The surface that this minibinder covers on the bacterial response regulator Rcp1 combines the exposed edge of a β-sheet with a greasy trough between sheet and helix. Acidic side chains cluster at one end of the trough, and loops border the other.

Target sequence: MLLKRPENDVAPVNLLLVEDDDFEAAAVKRAFLKARISNTIIRASDGEEALDILEGRHPEKSISSPLIALVDINMPRMGGMEFIAELRKRPHLSSLICFVLTTSSDPDDVSEAYALNVAGYIVKQTAGEDFSNLLNLLGDYWVTVQMPCSPAPHPVPS

Starting binder sequence: GLQVYYEEDKKKREVTVRVEYDGFTEEYTIFFPNGPSNSYFKQALPIILAVIVFKAYRRLRRRREEQ

In silico complex, binder last:
Amino acid sequence: MLLKRPENDVAPVNLLLVEDDDFEAAAVKRAFLKARISNTIIRASDGEEALDILEGRHPEKSISSPLIALVDINMPRMGGMEFIAELRKRPHLSSLICFVLTTSSDPDDVSEAYALNVAGYIVKQTAGEDFSNLLNLLGDYWVTVQMPCSPAPHPVPS
Amino acid sequence: GLQVYYEEDKKKREVTVRVEYDGFTEEYTIFFPNGPSNSYFKQALPIILAVIVFKAYRRLRRRREEQ
């Protein structure tokens, strides 16, 4: 029996992907399809479109609960953090779980994200350091369940 | 080949993700200001990690092809 994490269609959380780069958004969708990850991805190109989708005003796109948002704020300043701030003003959206993806570790940006109660603040680091031994103890749980190519380091070297 | 590593530091409430492809590497740190106590959050994190890994893999493949 191949029992995997809840990701096996038991609790299909929908993803609102706020991403202004068409190629990045398409690549994520194709990757989910190839990996047979069945969670629905709805893409918004900016915060305004994201709000229209969430409020039921968008002519072509809709998304249903349960859902999370991943907001890539590496795009022009329009929309990313402002979108999250707008969510918090609306009682029916104020508890939406948001993750922020960025290249900024600027303390002011981190502080703003925390003040907006984001669930996670994801920073791409510029240093490609060796992570020798790093996941033997803790790390393969999530990777093994989610990644088809998860021959990642196991705790036991056999 | 593609290798994905991650490590949780519960004291800092962080997860570090390292993606390697043919000698090229990207790293991400995910900070959780309120910790991962919500069951809804537990369902969300794998999706988020998948997106990060796929974005990293795409960039690393491109860098490899440019050599």

All structures and binding outcomes here come from computation, not measurement.

The binder's third strand pairs backbone to backbone with the target's Tyr121, Val123 and Gln125. Its helix lies along the trough, against the target's Phe32, Ile68, Leu70 and Phe99, and presents Lys55 to the target's Glu19 and Glu24. Every swap is made in the binder, and each candidate is built on, and compared with, the best design so far.

With p.Lys12Arg + p.Phe31Leu + p.Ile47Leu, binding is predicted to improve, and the swaps are carried forward. Leu31 preserves the strand's backbone hydrogen bond and side-chain contact with the target's Tyr121, but lets go of Val123. In the helix, Leu47 keeps the target's Phe32 and Asn39 while leaving Val13 and Leu15. Loop position 12 has no lasting contact before or after. The binder settles differently, and these reduced contacts do not explain the gain.

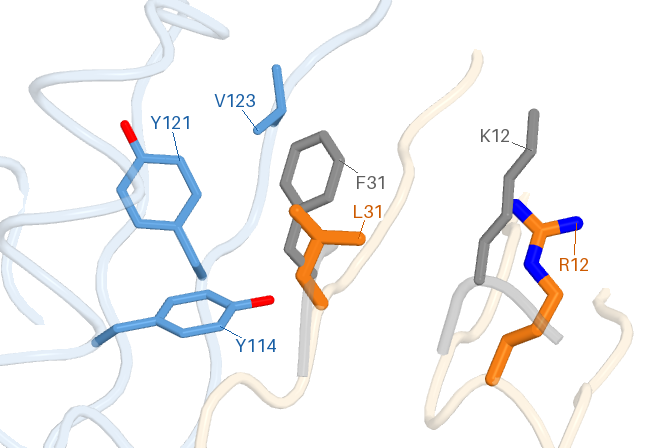
The swaps p.Phe31Leu + p.Lys12Arg are shown with the target's Tyr114, Tyr121 and Val123, with old side chains gray, new ones orange and target residues blue. Throughout, dashed lines are the polar contacts of just the one model drawn; the discussion ignores those that don't recur across predictions.

The p.Pro33Leu + p.Leu47Gln candidate is predicted to bind worse and is dropped. In the loop after the pairing strand, Leu33 extends proline's contact with the target's Tyr114 to Ala113 and Tyr121, and adds a backbone hydrogen bond to Ala119. Gln47 hydrogen-bonds to the target's Val13 backbone and Asn39, but puts a polar amide against Phe32. Shedding that amide's water may cost more than the new bonds repay, though the swaps cannot be judged separately.

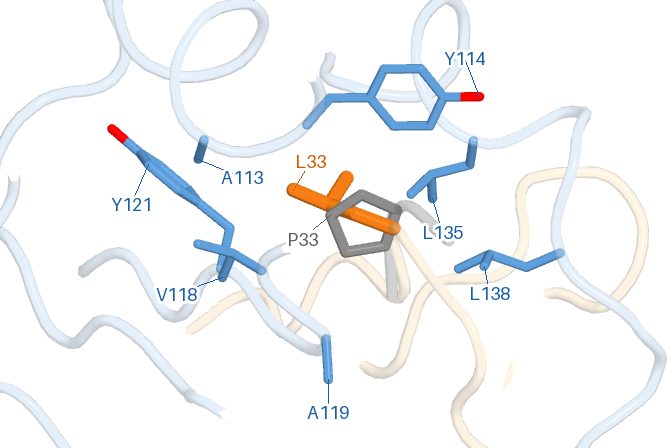
The swap p.Pro33Leu is shown near the target's Ala113, Tyr114, Ala119 and Tyr121, with the old binder laid onto the new pose.

If p.Glu7Val + p.Phe32Gln is introduced, the target is expected to find the binder a looser partner, so both swaps are discarded. On the first strand, Val7 trades glutamate's contact with the target's Tyr141 for Leu134, Leu138 and Trp142. Binder Phe32 only grazes the target's Phe99, Ala119 and Gly120, and glutamine retains just the brush with Ala119. The ring may matter for supporting the binder's own fold, but the contacts leave the cause open.

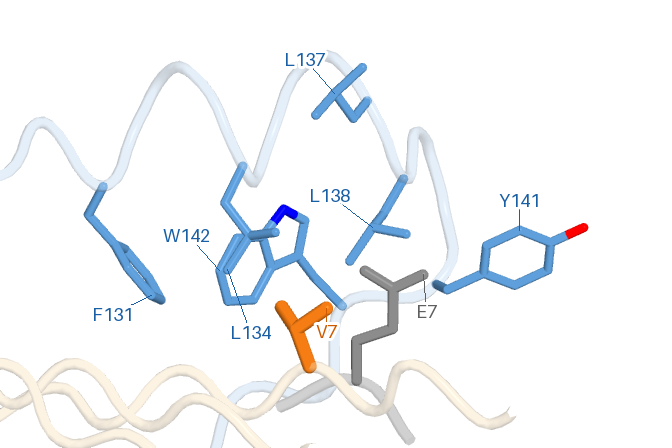
The swap p.Glu7Val is shown with the target's Leu134, Leu138, Tyr141 and Trp142.

Carrying p.Tyr6Val + p.Arg18Lys + p.Ile30Val + p.Gln43Leu, the next candidate engages the target less strongly in the model than the best design so far, and is set aside. Positions 6 and 18 lose faint contacts with the target's Val143 and Leu135, respectively. Val30 still meets the target's Ile122, and Leu43 its Val13. Valine offers less nonpolar surface than isoleucine and leucine lacks glutamine's hydrogen-bonding amide, but no clear culprit emerges.

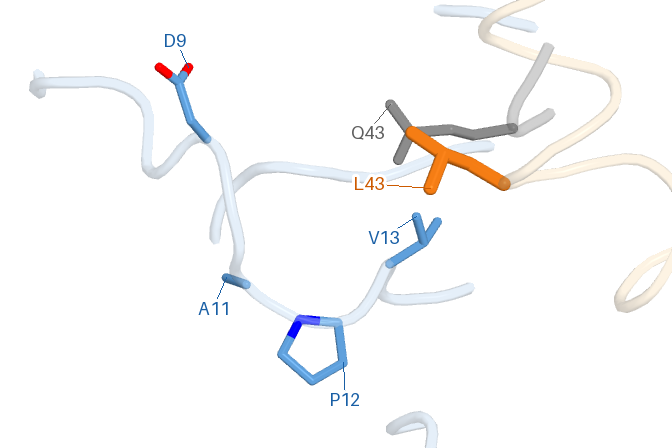
The swap p.Gln43Leu is shown with the target's Ala11, Pro12 and Val13.

With p.Tyr6Arg + p.Glu27Gln + p.Leu31Phe + p.Ile48Leu, predicted binding is severely compromised, and the candidate is rejected. No reliable placement is found, so only the old contacts can guide interpretation. Tyr6 is peripheral, while Glu27 and Leu31 pair with the target's Gln125 and Tyr121. Phenylalanine at 31 already suits that pairing in the starting design. Ile48 sits against the target's Ile68, Leu70 and Phe99, where differently branched leucine might fit poorly, although this remains a suspicion.

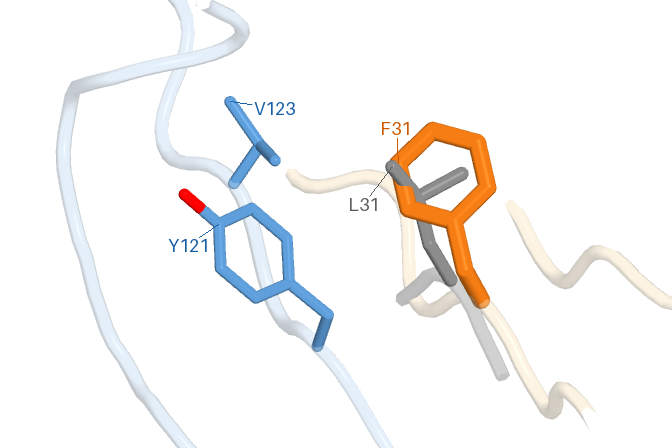
The swap p.Leu31Phe is shown with the target's Tyr121 and Val123.

The p.Tyr5Phe + p.Tyr6Gln + p.Lys55Ser candidate is dropped, with far worse predicted binding. Its position on the target is also uncertain. Both tyrosines merely skim the target's Val143, whereas Lys55 forms salt bridges with Glu19 and Glu24 and lays its hydrocarbon stem against Val28 and Leu101. Serine supplies neither the charge nor the reach, making it the likeliest cause.

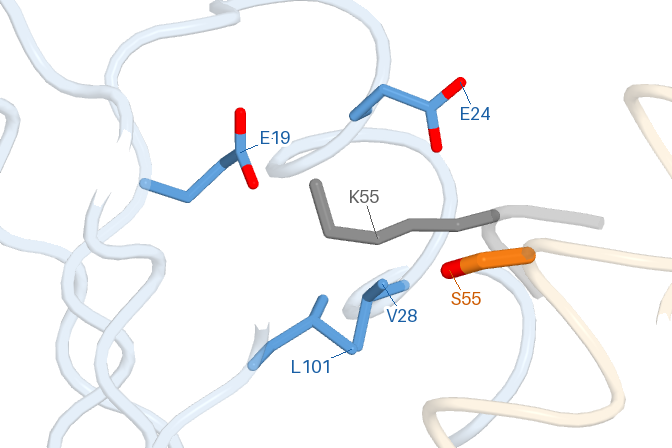
The swap p.Lys55Ser is shown with the target's Glu19, Glu24, Val28 and Leu101.

Given p.Leu31Met + p.Pro33Phe + p.Asn34Gln + p.Gly35Pro, the binder is predicted to be a tighter partner, and this becomes the best design so far. Where proline meets only the target's Tyr114, Phe33 spreads across Val110, Ala113, Tyr114, Val118 and Tyr121. Its backbone NH, which proline lacks, also makes possible a hydrogen bond to the target's Ala119. Met31 preserves the strand pairing, Gln34 touches lightly, and Pro35 makes no lasting contact. As the binder resettles, its Lys55 gains a salt bridge to the target's Asp72. A broad ring on a nonpolar patch is a plausible contributor, though the credit belongs to the set.

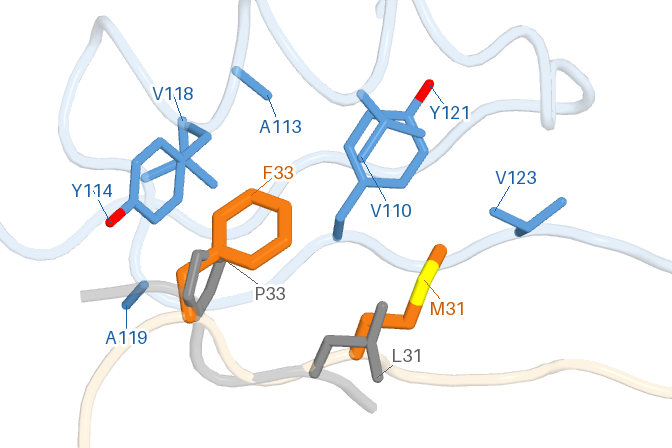
The swaps p.Pro33Phe + p.Leu31Met are shown with the target's Val110, Ala113, Tyr114, Val118, Ala119 and Tyr121.

The p.Lys10Arg + p.Ala44Ile candidate engages the target more strongly in the model, and both swaps stay. Loop position 10 remains clear of the target. In the helix, Ile44 keeps alanine's contact with the target's Ile68 and adds Phe99, suggesting that it fills spare room in the trough. Binder Phe41 loses that same Phe99, while binder Gln34 gains hydrogen bonds to the target's Asn117 and Ala119.

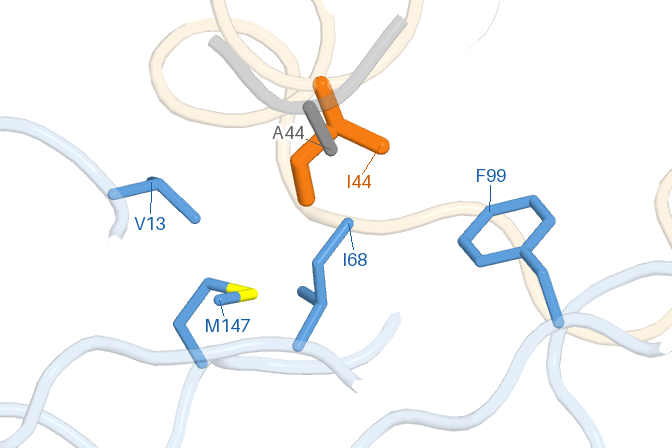
The swap p.Ala44Ile is shown near the target's Ile68 and Phe99, with the old binder laid onto the new pose.

With p.Gln34His + p.Pro35Glu + p.Val51Leu, binding would probably be compromised, so the set is not kept. His34 abandons glutamine's hydrogen bonds to the target's Asn117 and Ala119 and rests on Val145, which Glu35 also brushes. Leu51 retains valine's contacts with the target's Val28 and Leu70 but loses Phe32, and neighbouring binder Ile48 parts from Leu70. Both the loop's attachment and the helix's fit may suffer.

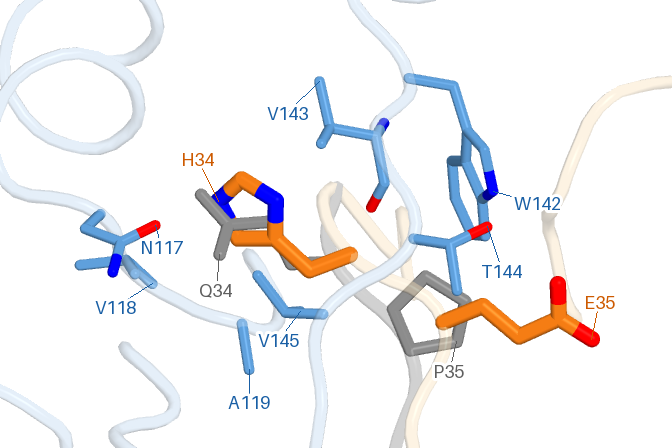
The swaps p.Gln34His + p.Pro35Glu are shown with the target's Asn117, Ala119 and Val145.

The p.Ile44Ala + p.Ile48Met candidate is also dropped, since it is predicted to bind worse. Ala44 keeps the target's Phe99 but gives up Ile68. Met48 adds the target's Ile68 and Ile122 to Leu70 and Phe99, yet binder Gln34 loses its bond to Asn117. A flexible methionine may touch more neighbours without replacing the snug fit of the paired isoleucines.

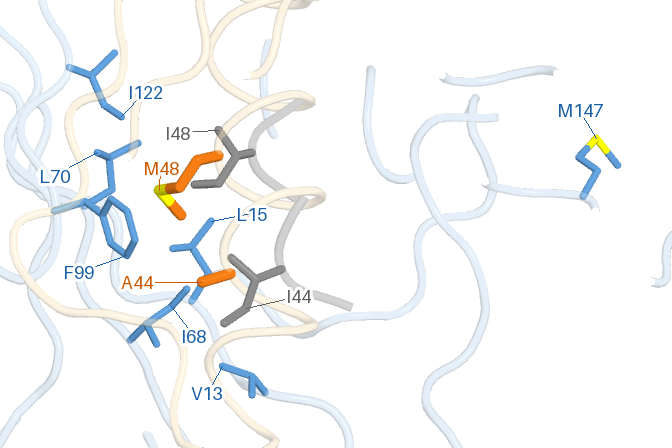
The swaps p.Ile48Met + p.Ile44Ala are shown with the target's Ile68, Leu70, Phe99 and Ile122.

If p.Phe33Lys + p.Arg58Lys is introduced, the target is expected to find a much looser partner, and the candidate is rejected. Lys33 keeps the backbone bond to the target's Ala119 and hydrogen-bonds to Asn117 and the Tyr114 backbone, but uncovers most of the ring's patch. Binder Gln34 loses its hydrogen bonds too. On the helix, Lys58 gives up arginine's contacts with the target's Phe23 and Glu24 and approaches the similarly charged Arg30. Lost nonpolar burial and repulsion could both contribute.

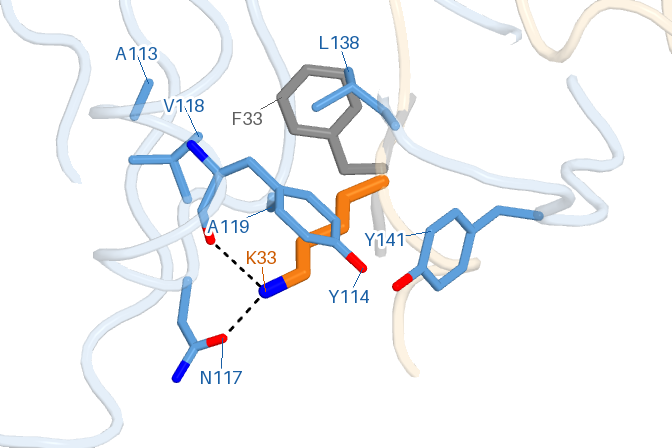
The swap p.Phe33Lys is shown with the target's Ala113, Tyr114, Asn117, Val118 and Ala119.

With p.Arg13Ile + p.Ile48Tyr, the binder engages the target far less strongly in the model, and the swaps are discarded. No trustworthy complex emerges. Binder Arg13 has no lasting target contact, whereas Ile48 nestles against the target's Leu70 and Phe99. A rigid ring with a polar hydroxyl probably overfills that greasy space, although an effect of position 13 on the fold cannot be excluded.

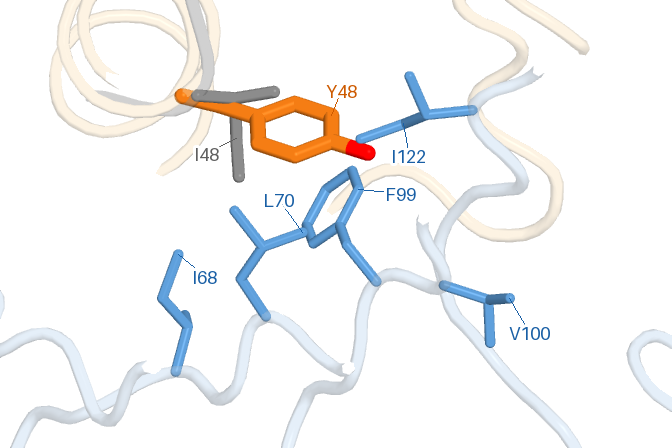
The swap p.Ile48Tyr is shown near the target's Ile68, Leu70 and Phe99, with the variant laid onto the earlier design's pose.

Making p.Pro36Phe + p.Tyr40Met would probably improve binding, and the pair is carried forward. Loop residue Pro36 has no lasting contact, but phenylalanine reaches the target's Ile97, Phe99 and Ala119. At the start of the helix, Met40 keeps the target's Val13 while releasing tyrosine's other partners, Val10, Pro66 and Cys149. The new ring seems to extend nonpolar coverage of the sheet, perhaps helped by its slimmer neighbour.

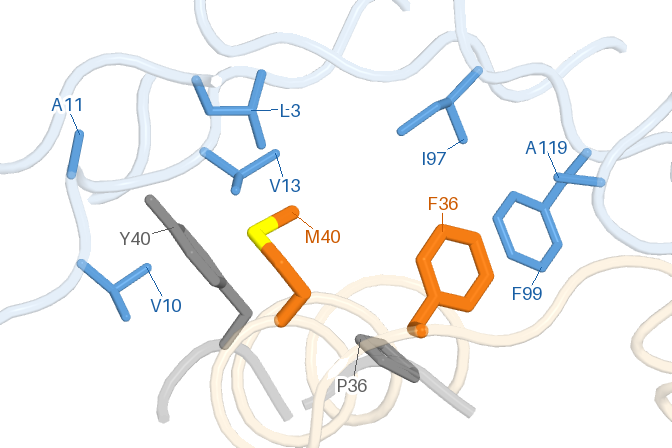
The swaps p.Tyr40Met + p.Pro36Phe are shown with the target's Val10, Val13, Ile97, Phe99 and Ala119.

The p.Pro46Arg + p.Phe54Ala candidate is kept, with better predicted binding. Arg46 reaches the target's Ile37, where proline makes no lasting contact, and restores a backbone NH within the helix. Ala54 exchanges the ring's contacts with the target's Ala31 and Phe32 for Val28. A more regular helix or a less crowded fit could explain the gain, but neither swap is tested alone.

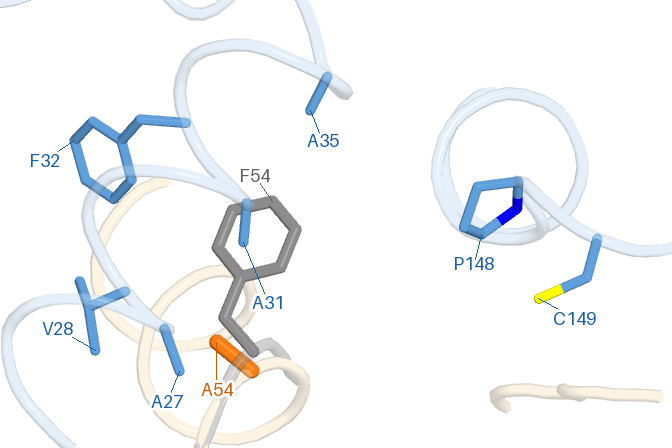
The swap p.Phe54Ala is shown with the target's Val28, Ala31 and Phe32.

Given p.Phe33Asn + p.Arg46Lys + p.Lys55Asp, the binder is predicted to be a far looser partner, and the set is rejected. Asp55 forfeits the salt bridges to the target's Glu19, Glu24 and Asp72 and places negative charge beside Glu24. Asn33 hydrogen-bonds to the target's backbone at Val118 and Ala119 but loses Gly120 and Tyr121, while binder Gln34 loses its hydrogen bonds. Lys46 retains the target's Ile37 and adds a bond to Asn39. Charge reversal and loss of the ring are the likely liabilities, consistent with the earlier replacements of Lys55 and Phe33.

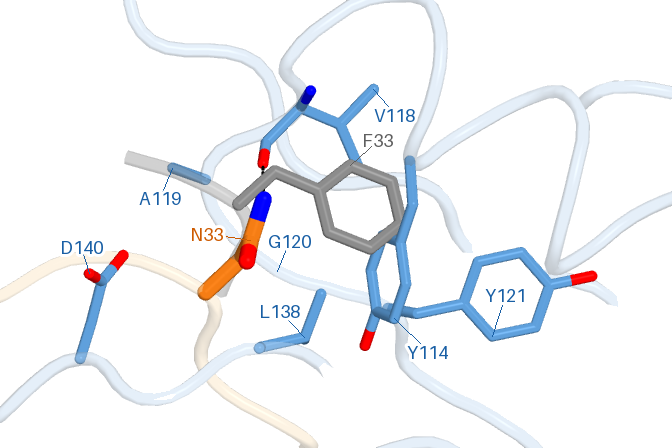
The swap p.Phe33Asn is shown with the target's Tyr114, Val118, Ala119, Gly120 and Tyr121.

The p.Tyr6Ile + p.Tyr28Phe candidate engages the target about as strongly in the model as the best design so far, which stays in place. Ile6, like tyrosine, only skims the area around the target's Trp142. On the pairing strand, Phe28 keeps the target's Lys124 but loses Leu101, suggesting that the hydroxyl contributes little.

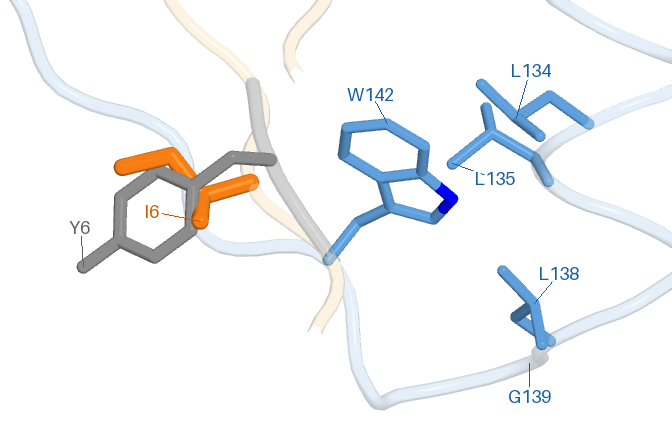
The swap p.Tyr6Ile is shown with the target's Leu135, Leu138 and Trp142.

With p.Gly1Asn + p.Val51Ile, binding would probably be essentially untouched, and neither swap is adopted. Position 1 stays free of the target. Ile51 adds the target's Phe32 to Val28 and Leu70, but binder Ile44 loses Ile68 and binder Leu47 loses Val13. The extra carbon appears to redistribute contact along the helix without improving the overall fit.

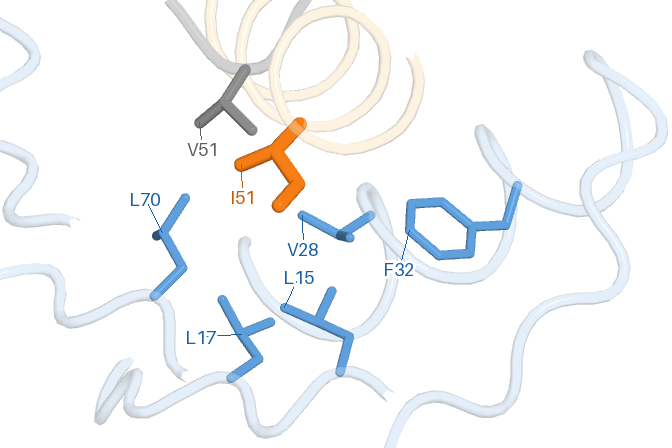
The swap p.Val51Ile is shown with the target's Val28, Phe32 and Leu70.

The p.Glu27Ile + p.Tyr28His candidate brings no clear predicted gain or loss and is left aside. Ile27 preserves the backbone bond to the target's Gln125 and the contact with Phe131. His28 stays against the target's Lys124, although both it and binder Lys55 lose Leu101. This stretch seems tolerant of different side chains while its backbone pairing survives.

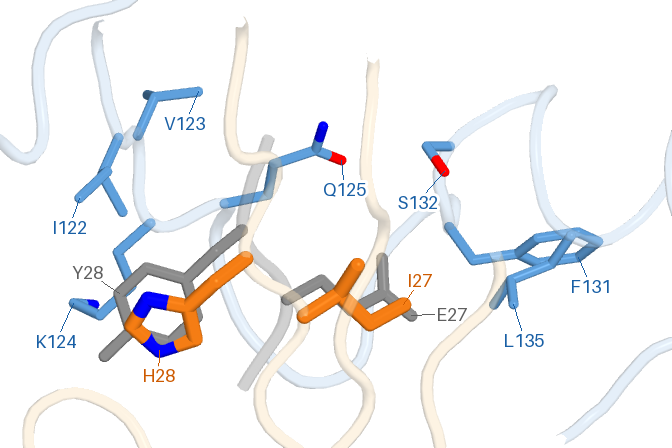
The swaps p.Glu27Ile + p.Tyr28His are shown with the target's Lys124, Gln125 and Phe131.

If p.Gln43Tyr + p.Ala50Arg is introduced, the target is expected to find a roughly unchanged partner, so the best design so far stands. Tyr43 keeps the hydrogen bond to the target's Val13 backbone, trades the bond to Ala11 for one to Asn39, and reaches Val10. Arg50 adds the target's Ile37 to Phe32. However, binder Arg46 loses Ile37 and binder Arg58 loses its salt bridge to the target's Glu24, so gains and losses may cancel.

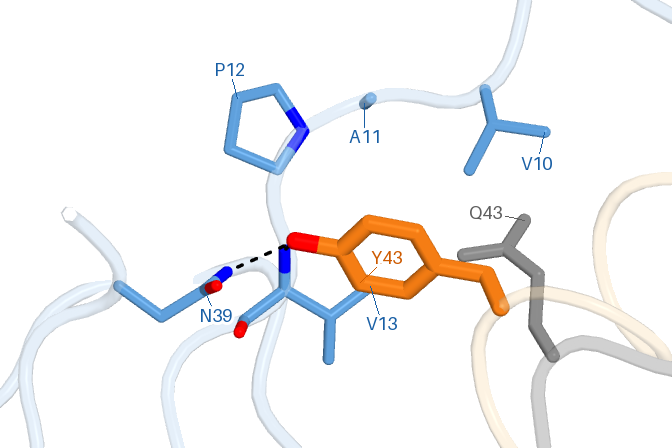
The swap p.Gln43Tyr is shown with the target's Val10, Ala11, Pro12, Val13 and Asn39.

The best design overall is the candidate that introduces p.Pro46Arg + p.Phe54Ala on top of the earlier retained swaps. It is predicted to bind far better than the starting design, and its interface is modelled with confidence.

Final binder sequence: GLQVYYEEDRKRREVTVRVEYDGFTEEYTIMFFQPFSNSMFKQILRLILAVIVAKAYRRLRRRREEQ

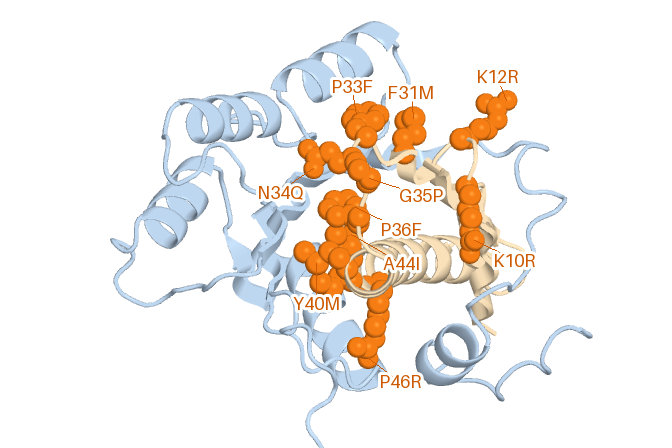
The whole final complex is shown with the target pale blue, the binder pale orange and side chains that differ from the start as orange spheres.

For this target, the predictions favor a strand whose positions 27, 29 and 31 pair with the target's Gln125, Val123 and Tyr121, with some freedom in side chains. In the following loop, they favor phenylalanine at 33 against the target's Tyr114 and Tyr121, glutamine at 34 beside Asn117 and Ala119, and phenylalanine at 36 over Ile97 and Phe99.

Along the binder's helix, they favor aliphatic residues that fit the trough: isoleucine at 44 and 48, leucine at 47, and valine or isoleucine at 51. Methionine at 40, arginine at 46 and alanine at 54 accompany gains. Position 55 calls for a long, positive side chain to meet the target's Glu19, Glu24 and Asp72, supported by Arg58 near Glu24.

The predictions argue against polar residues at binder positions 33 and 47, replacing Ile48, and removing or reversing the charge at 55. Because every candidate combines swaps, these preferences are inferences, firmest where separate candidates agree.